Client: The target is Protein NATD1 from Bdelloidea: MEVIHDQLNQEFKIELDKSTSDKAYLSYEYQGDTIDFQHTFVPSKYRGQGIAEKLVQNALSYVDNESSIKRIIPSCSYVANFLLTKAPQYARYLKK

The starting antibody Fv, numbered sequentially along each chain, is: VH: QITLKESGPTLVKPTQTLTLTCTVSGFSLTKYDVHWIRQPPGKALEWLGVILDTGVPLYNAAFMSRLTITKDNSKNQVVLTMNNMDPVDTATYYCARDSLTSLYFDYWGQGTLVTVSS VL: DIQMTQSPSSLSASVGDRVTITCKASQDLRLELAWYQQKPGKAPKLLIYDATSRHTGVPDRFSGSGYGTDFTFTISSLQPEDIATYFCQQYQYLPLTFGQGTKLEIK

A model of the two together, with the target as the first chain:
């Protein structure tokens, strides 16, 4: 499944079914040099397939490659837990 | 002039909930993050978690099922709640401020010893 | 979790001696390492951050060196007031982790 970075709508998404417009997404907001990850959503019939993990991995990779982003705020509890358990190397983004 | 001070019970029974309050002075909780760290007797310090300037908490995975950190910016208070205490949780509990740019701790409270026993 | 191993676990030295304590990390920390002093019954006090930088007000006899996985903390000339336990702490990875400490005593 391909992760799409929809910069206009400020989300990372996977289109799950084009006929029903089902998607999974990770939404964010910018505040200056800070990205605030707000919500992670996976439709219930697609849960347990690693979709949320793929969304967050792609979002963190984007942040790591984007020099203008200095800080992450993990307002979404899924992202907060992911940073602690699966992506601990991103600790530096918690500080200004 | 920057200070942190932990307050709360020094003795709790197994299965009880611990609540500790860190009262800060000389800096704003809307600018700095505050952490909770504990030290079991004779053992290494253990990081429990942090509450960010934004109010978002992060918890060490080892404790996150029973740990809650909250704050009240206007009262200069950060509150640790830890459920289901066990004798192995006996430790000195510290609150500490990190630096603005990195996750090292430039100011610490004096700590409070919490003993968990029947 | 990143293991922080300190050596030695304890040591005795005379006033005026050069004291060296090491901290080894299980993974590359780059420079994200701090050293603390903790006197009995007191909270830790920050001495060194970013492996080599002295915190404000810390005497020149305290220094740090290293990069990556191997770090050294040095007291160039031991003073009586330096009796304490010394800890390293890494902040490259979550969770934040600490060395077990080195207890320093004066002969």
């Amino acid at each position: 499944m391909e992760v799409i970075h929809d910069q206009l709508n400020q989300e990372f998404k996977i289109e799950l079914d084009k006929s029903t417009s089902d998607k999974a997404y990770l939404s964010y907001e910018y505040q200056g040099d800070t990205i605030d990850f707000q919500h992670t959503f996976v439709p219930s019939k697609y849960r347990g397939q690693g979709i949320a993990e793929k969304l967050v991995q792609n979002a963190l990779s984007y942040v790591d490659n984007e020099s203008s982003i200095k800080r992450i705020i993990p307002s979404c509890s899924y992202v907060a837990n992911f940073l602690l358990t699966k992506a601990p190397q991103y600790a530096r983004y918690l500080k200004k | 002039q920057i200070t942190l001070k932990e307050s709360g019970p020094t003795l709790v029974k197994p299965t009880q909930t611990l609540t500790l309050t860190c009262t800060v002075s000389g800096f704003s909780l809307t600018k700095y993050d505050v952490h909770w760290i504990r030290q079991p007797p004779g053992k290494a310090l253990e990081w429990l978690g942090v509450i960010l300037d934004t109010g978002v908490p992060l918890y060490n995975a080892a404790f996150m099922s029973r740990l809650t950190i909250t704050k009240d910016n206007s009262k200069n208070q950060v509150v640790l709640t830890m459920n289901n205490m066990d004798p192995v949780d006996t430790a000195t509990y510290y609150c500490a401020r990190d630096s603005l740019t990195s996750l090292y701790f430039d100011y610490w409270g004096q700590g409070t010893l919490v003993t968990v026993s029947s | 979790d990143i293991q922080m191993t300190q050596s030695p676990s304890s040591l005795s030295a005379s006033v005026g001696d050069r004291v060296t304590i090491t901290c080894k990390a299980s993974q590359d920390l780059r420079l994200e390492l701090a050293w603390y002093q903790q006197k009995p019954g007191k909270a830790p006090k920050l001495l060194i951050y970013d492996a080599t930088s002295r915190h404000t007000g810390v005497p020149d006899r305290f220094s740090g060196s290293g990069y990556g996985t191997d770090f050294t903390f040095t007291i160039s000339s031991l003073q009586p007031e330096d009796i304490a336990t010394y800890f390293c702490q890494q902040y490259q990875y979550l969770p934040l982790t600490f060395g077990q400490g080195t207890k320093l005593e004066i002969k």

Consultant: Every structure and binding outcome here is a computed prediction, not a measurement.

Client: The first step is heavy-chain Y59D, where Tyr59 grazes target Leu84. Does it favour binding or disfavour it?

Consultant: Neither, the prediction suggests. Asp59 also only grazes Leu84, and heavy-chain Leu100 loses a backbone hydrogen bond to target Lys96. The start remains the parent, the best design so far.

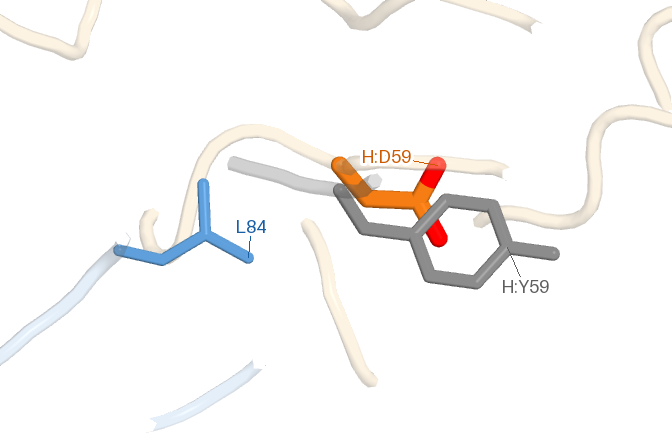
Heavy-chain Y59D beside target Leu84, with the old side chain gray, the new one orange and the target blue. Each close-up shows one of several predicted models, with close polar atoms joined by dashes; the text follows the consensus of the predictions, so the two can differ.

Client: Light-chain Glu32 has no stable target contact. Does the E32G variant hold on more tightly?

Consultant: Seemingly not; its predicted grip stays similar. Gly32 finds no partner either, and heavy-chain Leu100 stops resting against target Lys96. The parent stays.

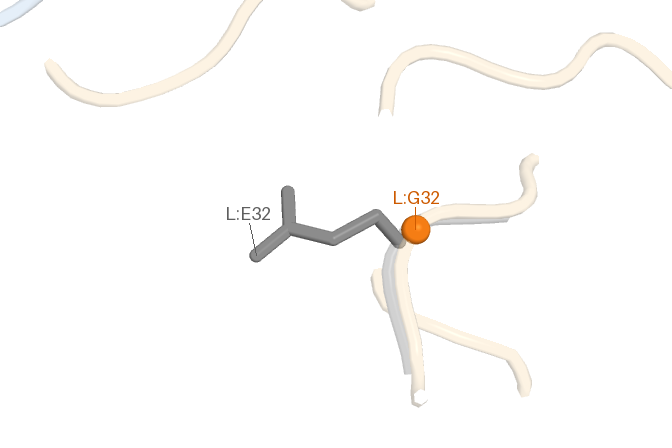
Light-chain E32G, with no target residue near enough to draw.

Client: Heavy-chain Thr101 brushes target Lys95 and Lys96. How does T101N change predicted affinity?

Consultant: It falls, so Thr101 stays. The variant cannot be placed reliably on the target, and threonine's faint contacts don't explain why.

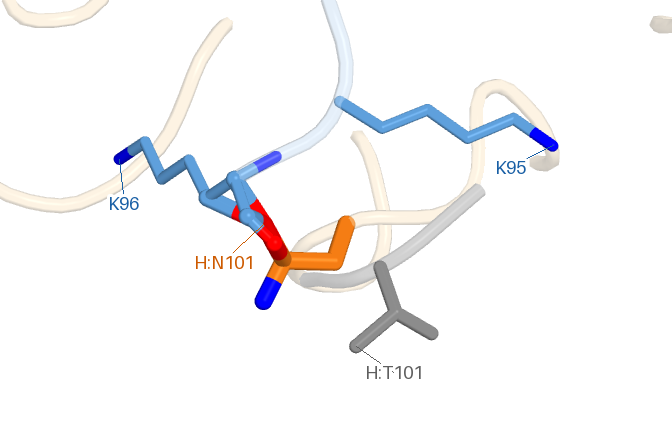
Heavy-chain T101N with target Lys95 and Lys96.

Client: Light-chain Leu94 nestles against target Leu84, Ala91 and Leu94, and shares a backbone hydrogen bond with target Pro88. How does L94H bind compared with the parent?

Consultant: Far more weakly, by prediction, with no dependable binding position. Polar histidine probably suits this hydrophobic patch poorly.

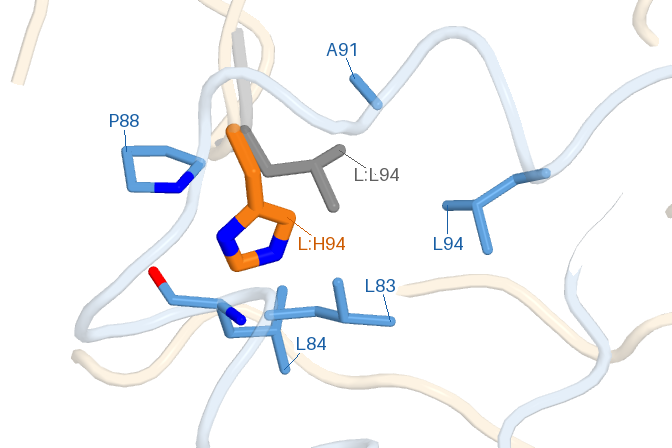
Light-chain L94H, overlaid on the parent's pose, with target Leu83, Leu84, Pro88, Ala91 and Leu94.

Client: Take heavy-chain D53E, V56S, D98E and S102E. Asp53 forms salt bridges with target Arg71 and Lys96, and Val56 lies against target Pro74 and Ser75. Asp98 forms a salt bridge with target Lys95, which Ser102 skims. Does the set favour binding?

Consultant: It is predicted to disfavour it strongly, leaving the complex uncertain. Longer acids may misalign the salt bridges and serine may weaken packing, but no substitution can be singled out.

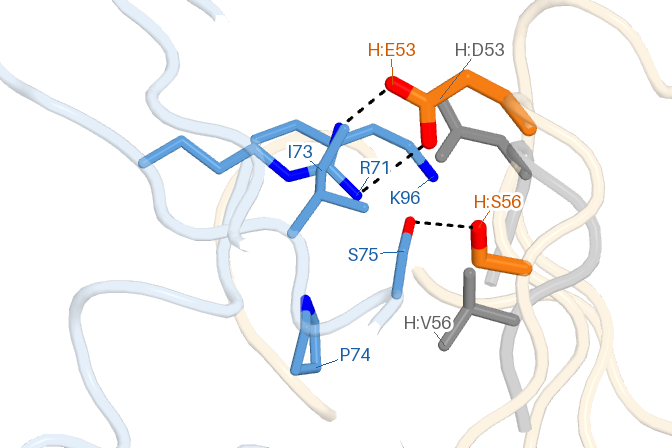
Heavy-chain D53E and V56S with target Arg71, Ile73, Pro74, Ser75 and Lys96.

Client: Next, heavy-chain D98R joins light-chain Q92R, Y93F and L94M. Asp98 pairs with target Lys95, and Leu94 fills the hydrophobic patch. Tyr93 leans on target Pro88 and Gln89, which Gln92 brushes. Does this variant hold tighter?

Consultant: Seemingly not; its predicted grip loosens greatly, and no reliable arrangement emerges. Arginine facing Lys95 could be repelled, though the other substitutions may contribute.

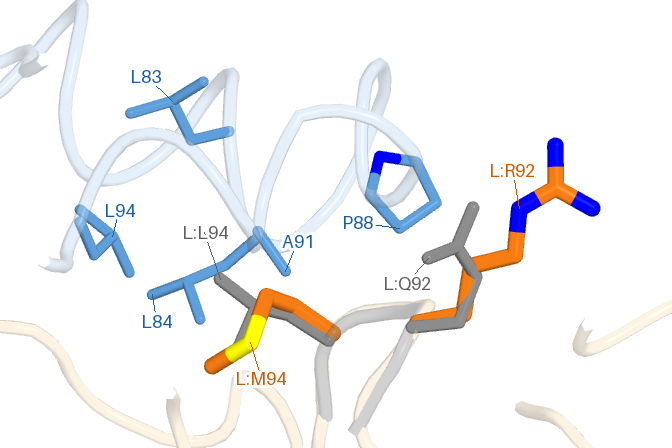
Light-chain L94M and Q92R, overlaid on the parent's pose, with target Leu83, Leu84, Pro88, Ala91 and Leu94.

Client: Consider heavy-chain K31E, D53Q and V56M with light-chain Y93V. On the target, Lys31 grazes Lys96, Asp53 pairs with Arg71 and Lys96, Val56 meets Pro74 and Ser75, and Tyr93 covers Pro88 and Gln89. What happens to predicted affinity?

Consultant: It falls steeply, and the new contacts are uncertain. Losing an acid and an aromatic surface may both matter, but their effects cannot be separated.

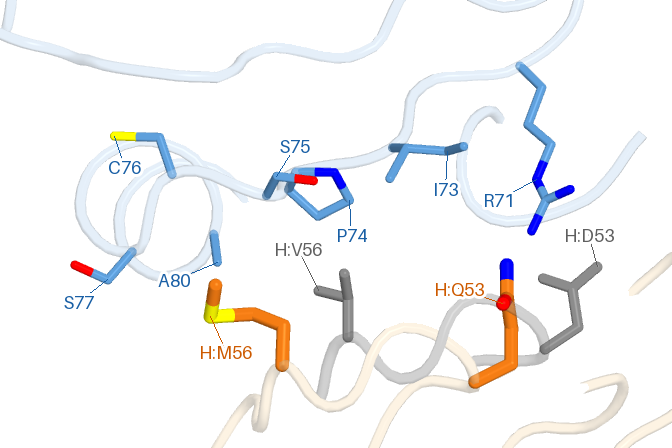
Heavy-chain V56M and D53Q with target residues including Arg71, Ile73, Pro74 and Ser75.

Client: Another step combines heavy-chain L52F, L58V and D98Y with light-chain L94F. Leu52 skims target Pro74, Leu58 touches target Ala80, and Asp98 pairs with target Lys95. Leu58 and light-chain Leu94 both meet target Leu84 and Leu94. How does it compare?

Consultant: It is expected to bind far more weakly than the parent, with no trustworthy placement. The rings may crowd the interface, and tyrosine cannot form the salt bridge, though the blame cannot be divided.

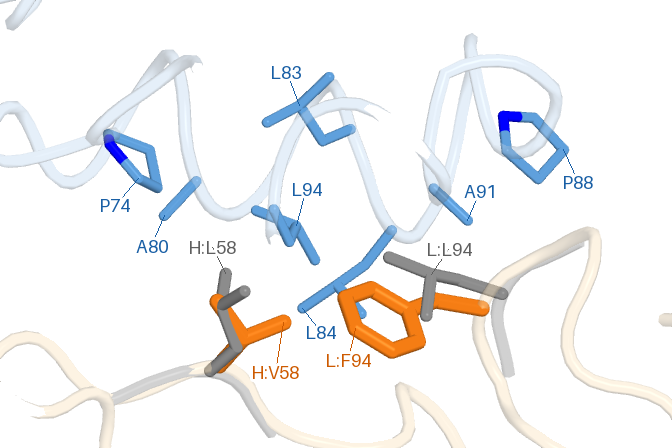
Light-chain L94F and heavy-chain L58V, overlaid on the parent's pose, with target residues including Ala80, Leu84 and Leu94.

Client: Now heavy-chain D33E, D53S, L58I and L103I. Asp33 pairs with target Lys95, and Leu103 lies against it. Asp53 bridges target Arg71 and Lys96, while Leu58 meets target Ala80, Leu84 and Leu94. Is binding favoured or disfavoured?

Consultant: Heavily disfavoured, in the prediction, with the geometry unresolved. Together these may disturb both charge pairing and fit. The parent is still the start.

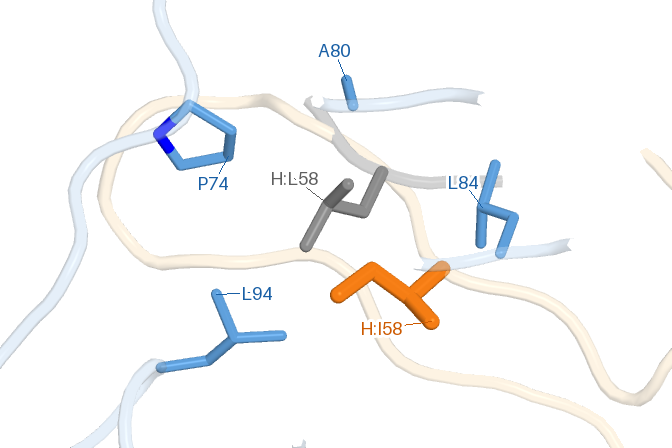
Heavy-chain L58I with target Pro74, Ala80, Leu84 and Leu94.

Client: Take heavy-chain T54V and L100E with light-chain L31N and Q92D. Thr54 rests on target Ile73, Leu100 holds target Lys96, Leu31 has no lasting contact, and Gln92 brushes target Pro88, Gln89 and Ala91. Does this variant hold tighter?

Consultant: Seemingly yes, by prediction, and it becomes the parent. Val54 keeps the Ile73 contact, Glu100 only skims target Lys95 and Lys96, and the contacts of Asn31 and Asp92 are unchanged. Light-chain Arg30 now sits near the like-charged target Arg92. Valine may suit nonpolar Ile73, and added acids this basic surface, but none is isolated.

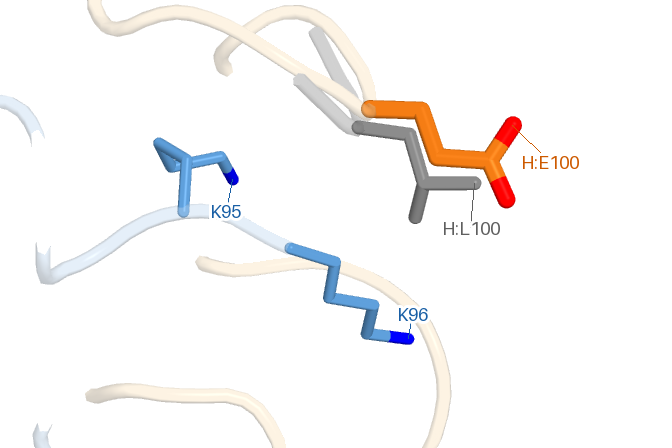
Heavy-chain L100E with target Lys95 and Lys96.

Client: In this parent, heavy-chain Tyr59 grazes target Leu84. What does Y59D do to predicted affinity?

Consultant: It rises, and Asp59 is carried forward. It still only grazes Leu84, so contacts don't explain the gain. Since the same substitution was neutral earlier, its effect apparently depends on the surrounding sequence.

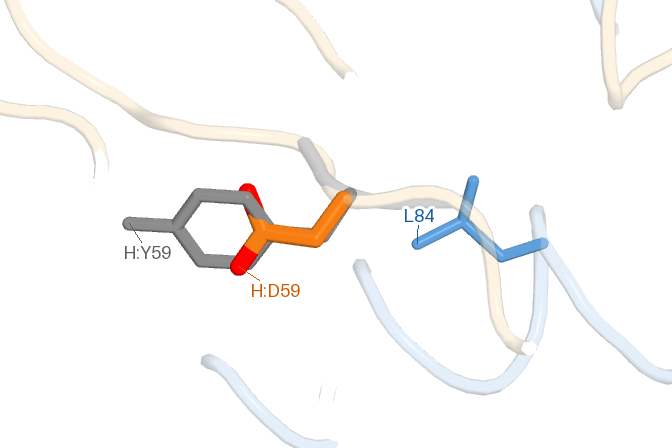
Heavy-chain Y59D with target Leu84.

Client: Heavy-chain Val54 sits against target Ile73. How does V54I bind compared with the parent?

Consultant: More weakly, as modelled, so Val54 stays. Ile54 still meets Ile73, but heavy-chain Leu58 loses its packing against target Pro74. The extra bulk may shift the loop.

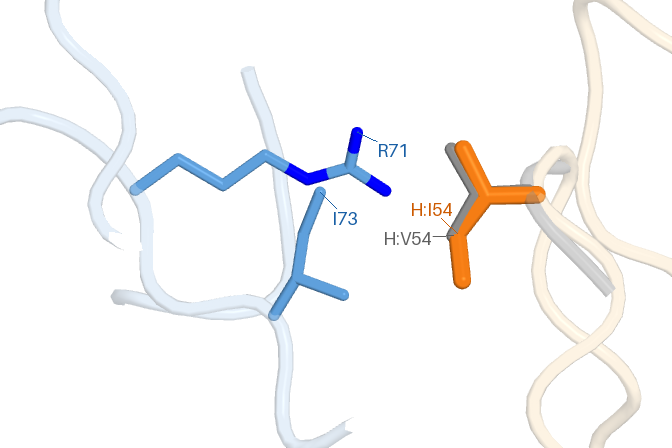
Heavy-chain V54I with target Arg71 and Ile73.

Client: Light-chain Glu32 has no stable target partner in this parent. Does E32G favour binding or disfavour it?

Consultant: It favours predicted binding and joins the parent. Gly32 only brushes target Arg92, but its light-chain neighbours engage that arginine: the Leu29 backbone and Asn31 form hydrogen bonds, and Arg30 lies against it. Heavy-chain Leu58 lets go of target Ala80. Glycine may make room for Arg92, perhaps useful only with light-chain Asn31 or Asp92 present, which would fit its earlier neutrality.

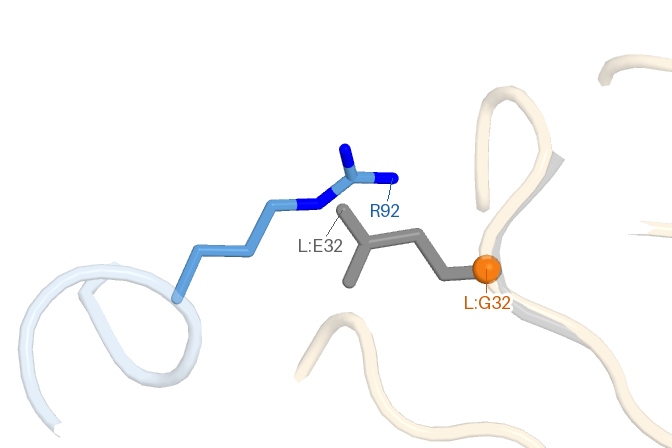
Light-chain E32G with target Arg92.

Client: Heavy-chain Leu58 now contacts target Pro74, Leu84 and Leu94. Does the L58Y variant hold tighter?

Consultant: Seemingly not; its computed grip loosens sharply. Tyr58 keeps those contacts, adds target Ala80 and Leu83, and hydrogen-bonds to the Ala80 and Leu84 backbones. However, light-chain Leu94 loses packing against target Leu83 and Pro88, so the ring may gain contacts at its neighbour's expense.

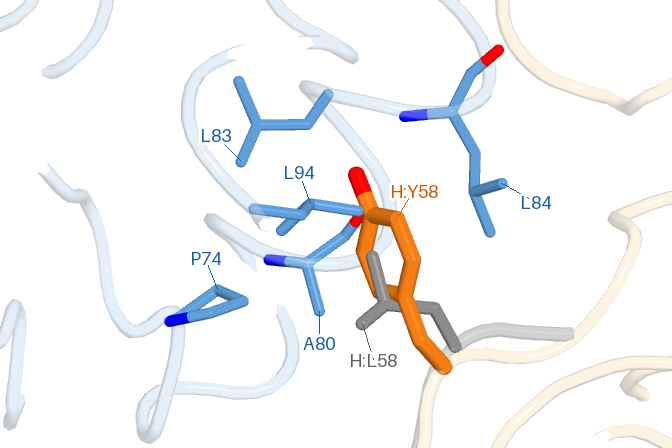
Heavy-chain L58Y with target Pro74, Ala80, Leu83, Leu84 and Leu94.

Client: Starting from the same leucine contacts, how does heavy-chain L58I change predicted affinity?

Consultant: It falls, so Leu58 stays. Ile58 touches the same target residues, leaving the loss unexplained by contacts. Taken with tyrosine, this suggests leucine's particular shape matters.

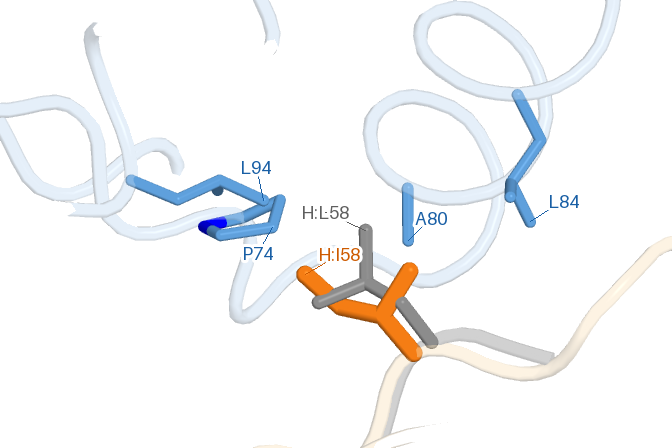
Heavy-chain L58I with target Pro74, Ala80, Leu84 and Leu94.

Client: Heavy-chain Asp98 lies against target Lys95 and forms a salt bridge with it. How does D98W compare with the parent?

Consultant: It is predicted to bind far more weakly, without a credible bound structure. Tryptophan adds bulk and removes the complementary charge, and either could hurt. Every variant replacing Asp98 fares badly, though only this one isolates the position.

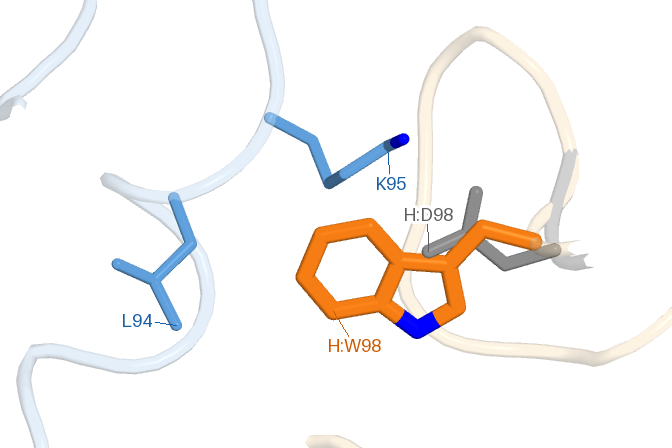
Heavy-chain D98W, overlaid on the parent's pose, with target Leu94 and Lys95.

Client: Heavy-chain Leu103 rests against target Ala91 and Lys95. Does L103E favour binding or disfavour it?

Consultant: It strongly disfavours predicted binding, and the placement becomes uncertain. Leucine probably cushions the lysine's hydrocarbon stem, whereas glutamate would add charge where two aspartates already serve. The parent stays.

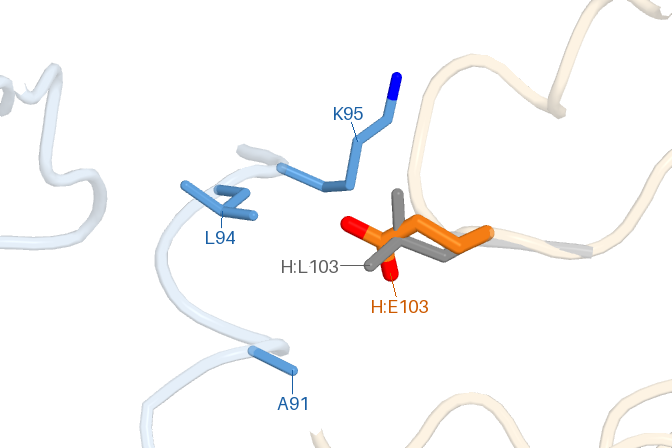
Heavy-chain L103E, overlaid on the parent's pose, with target Ala91, Leu94 and Lys95.

Client: Which design is best overall?

Consultant: The one carrying heavy-chain T54V, Y59D and L100E with light-chain L31N, E32G and Q92D, predicted to bind far better than the start: VH: QITLKESGPTLVKPTQTLTLTCTVSGFSLTKYDVHWIRQPPGKALEWLGVILDVGVPLDNAAFMSRLTITKDNSKNQVVLTMNNMDPVDTATYYCARDSETSLYFDYWGQGTLVTVSS VL: DIQMTQSPSSLSASVGDRVTITCKASQDLRNGLAWYQQKPGKAPKLLIYDATSRHTGVPDRFSGSGYGTDFTFTISSLQPEDIATYFCQQYDYLPLTFGQGTKLEIK

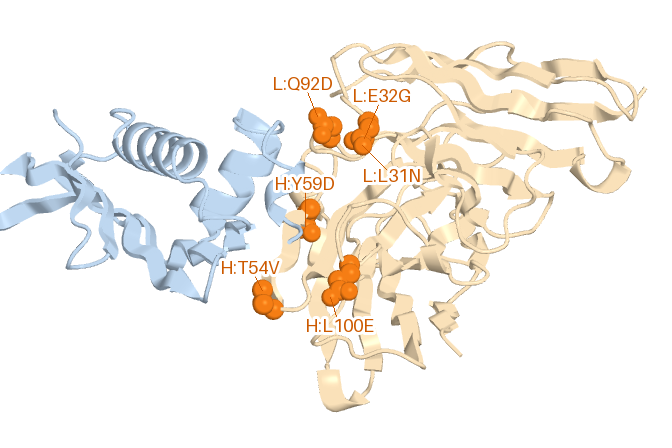
The final complex, with the target pale blue, the binder pale orange and side chains differing from the start as orange spheres.

Client: What does this target want from a binder?

Consultant: The predictions favour short acids facing its basic residues: heavy-chain Asp33 and Asp98 at target Lys95, heavy-chain Asp53 at target Arg71, and light-chain Asp92, which forms a salt bridge with target Arg92 in the final design. Light-chain Asn31 and Gly32 appear to offer that arginine a hydrogen bond and space.

They also favour closely fitted nonpolar side chains. Heavy-chain Leu58 and light-chain Leu94 share target Leu84 and Leu94. Heavy-chain Val54 and Val56 cover target Ile73 to Ser75, heavy-chain Leu103 meets target Ala91 and Lys95, and light-chain Tyr93 lies against target Pro88 and Gln89.

They argue against extra bulk at heavy-chain 54 or 58, altered branching at 58, polar replacements for light-chain Leu94 or heavy-chain Leu103, and giving up heavy-chain Asp98.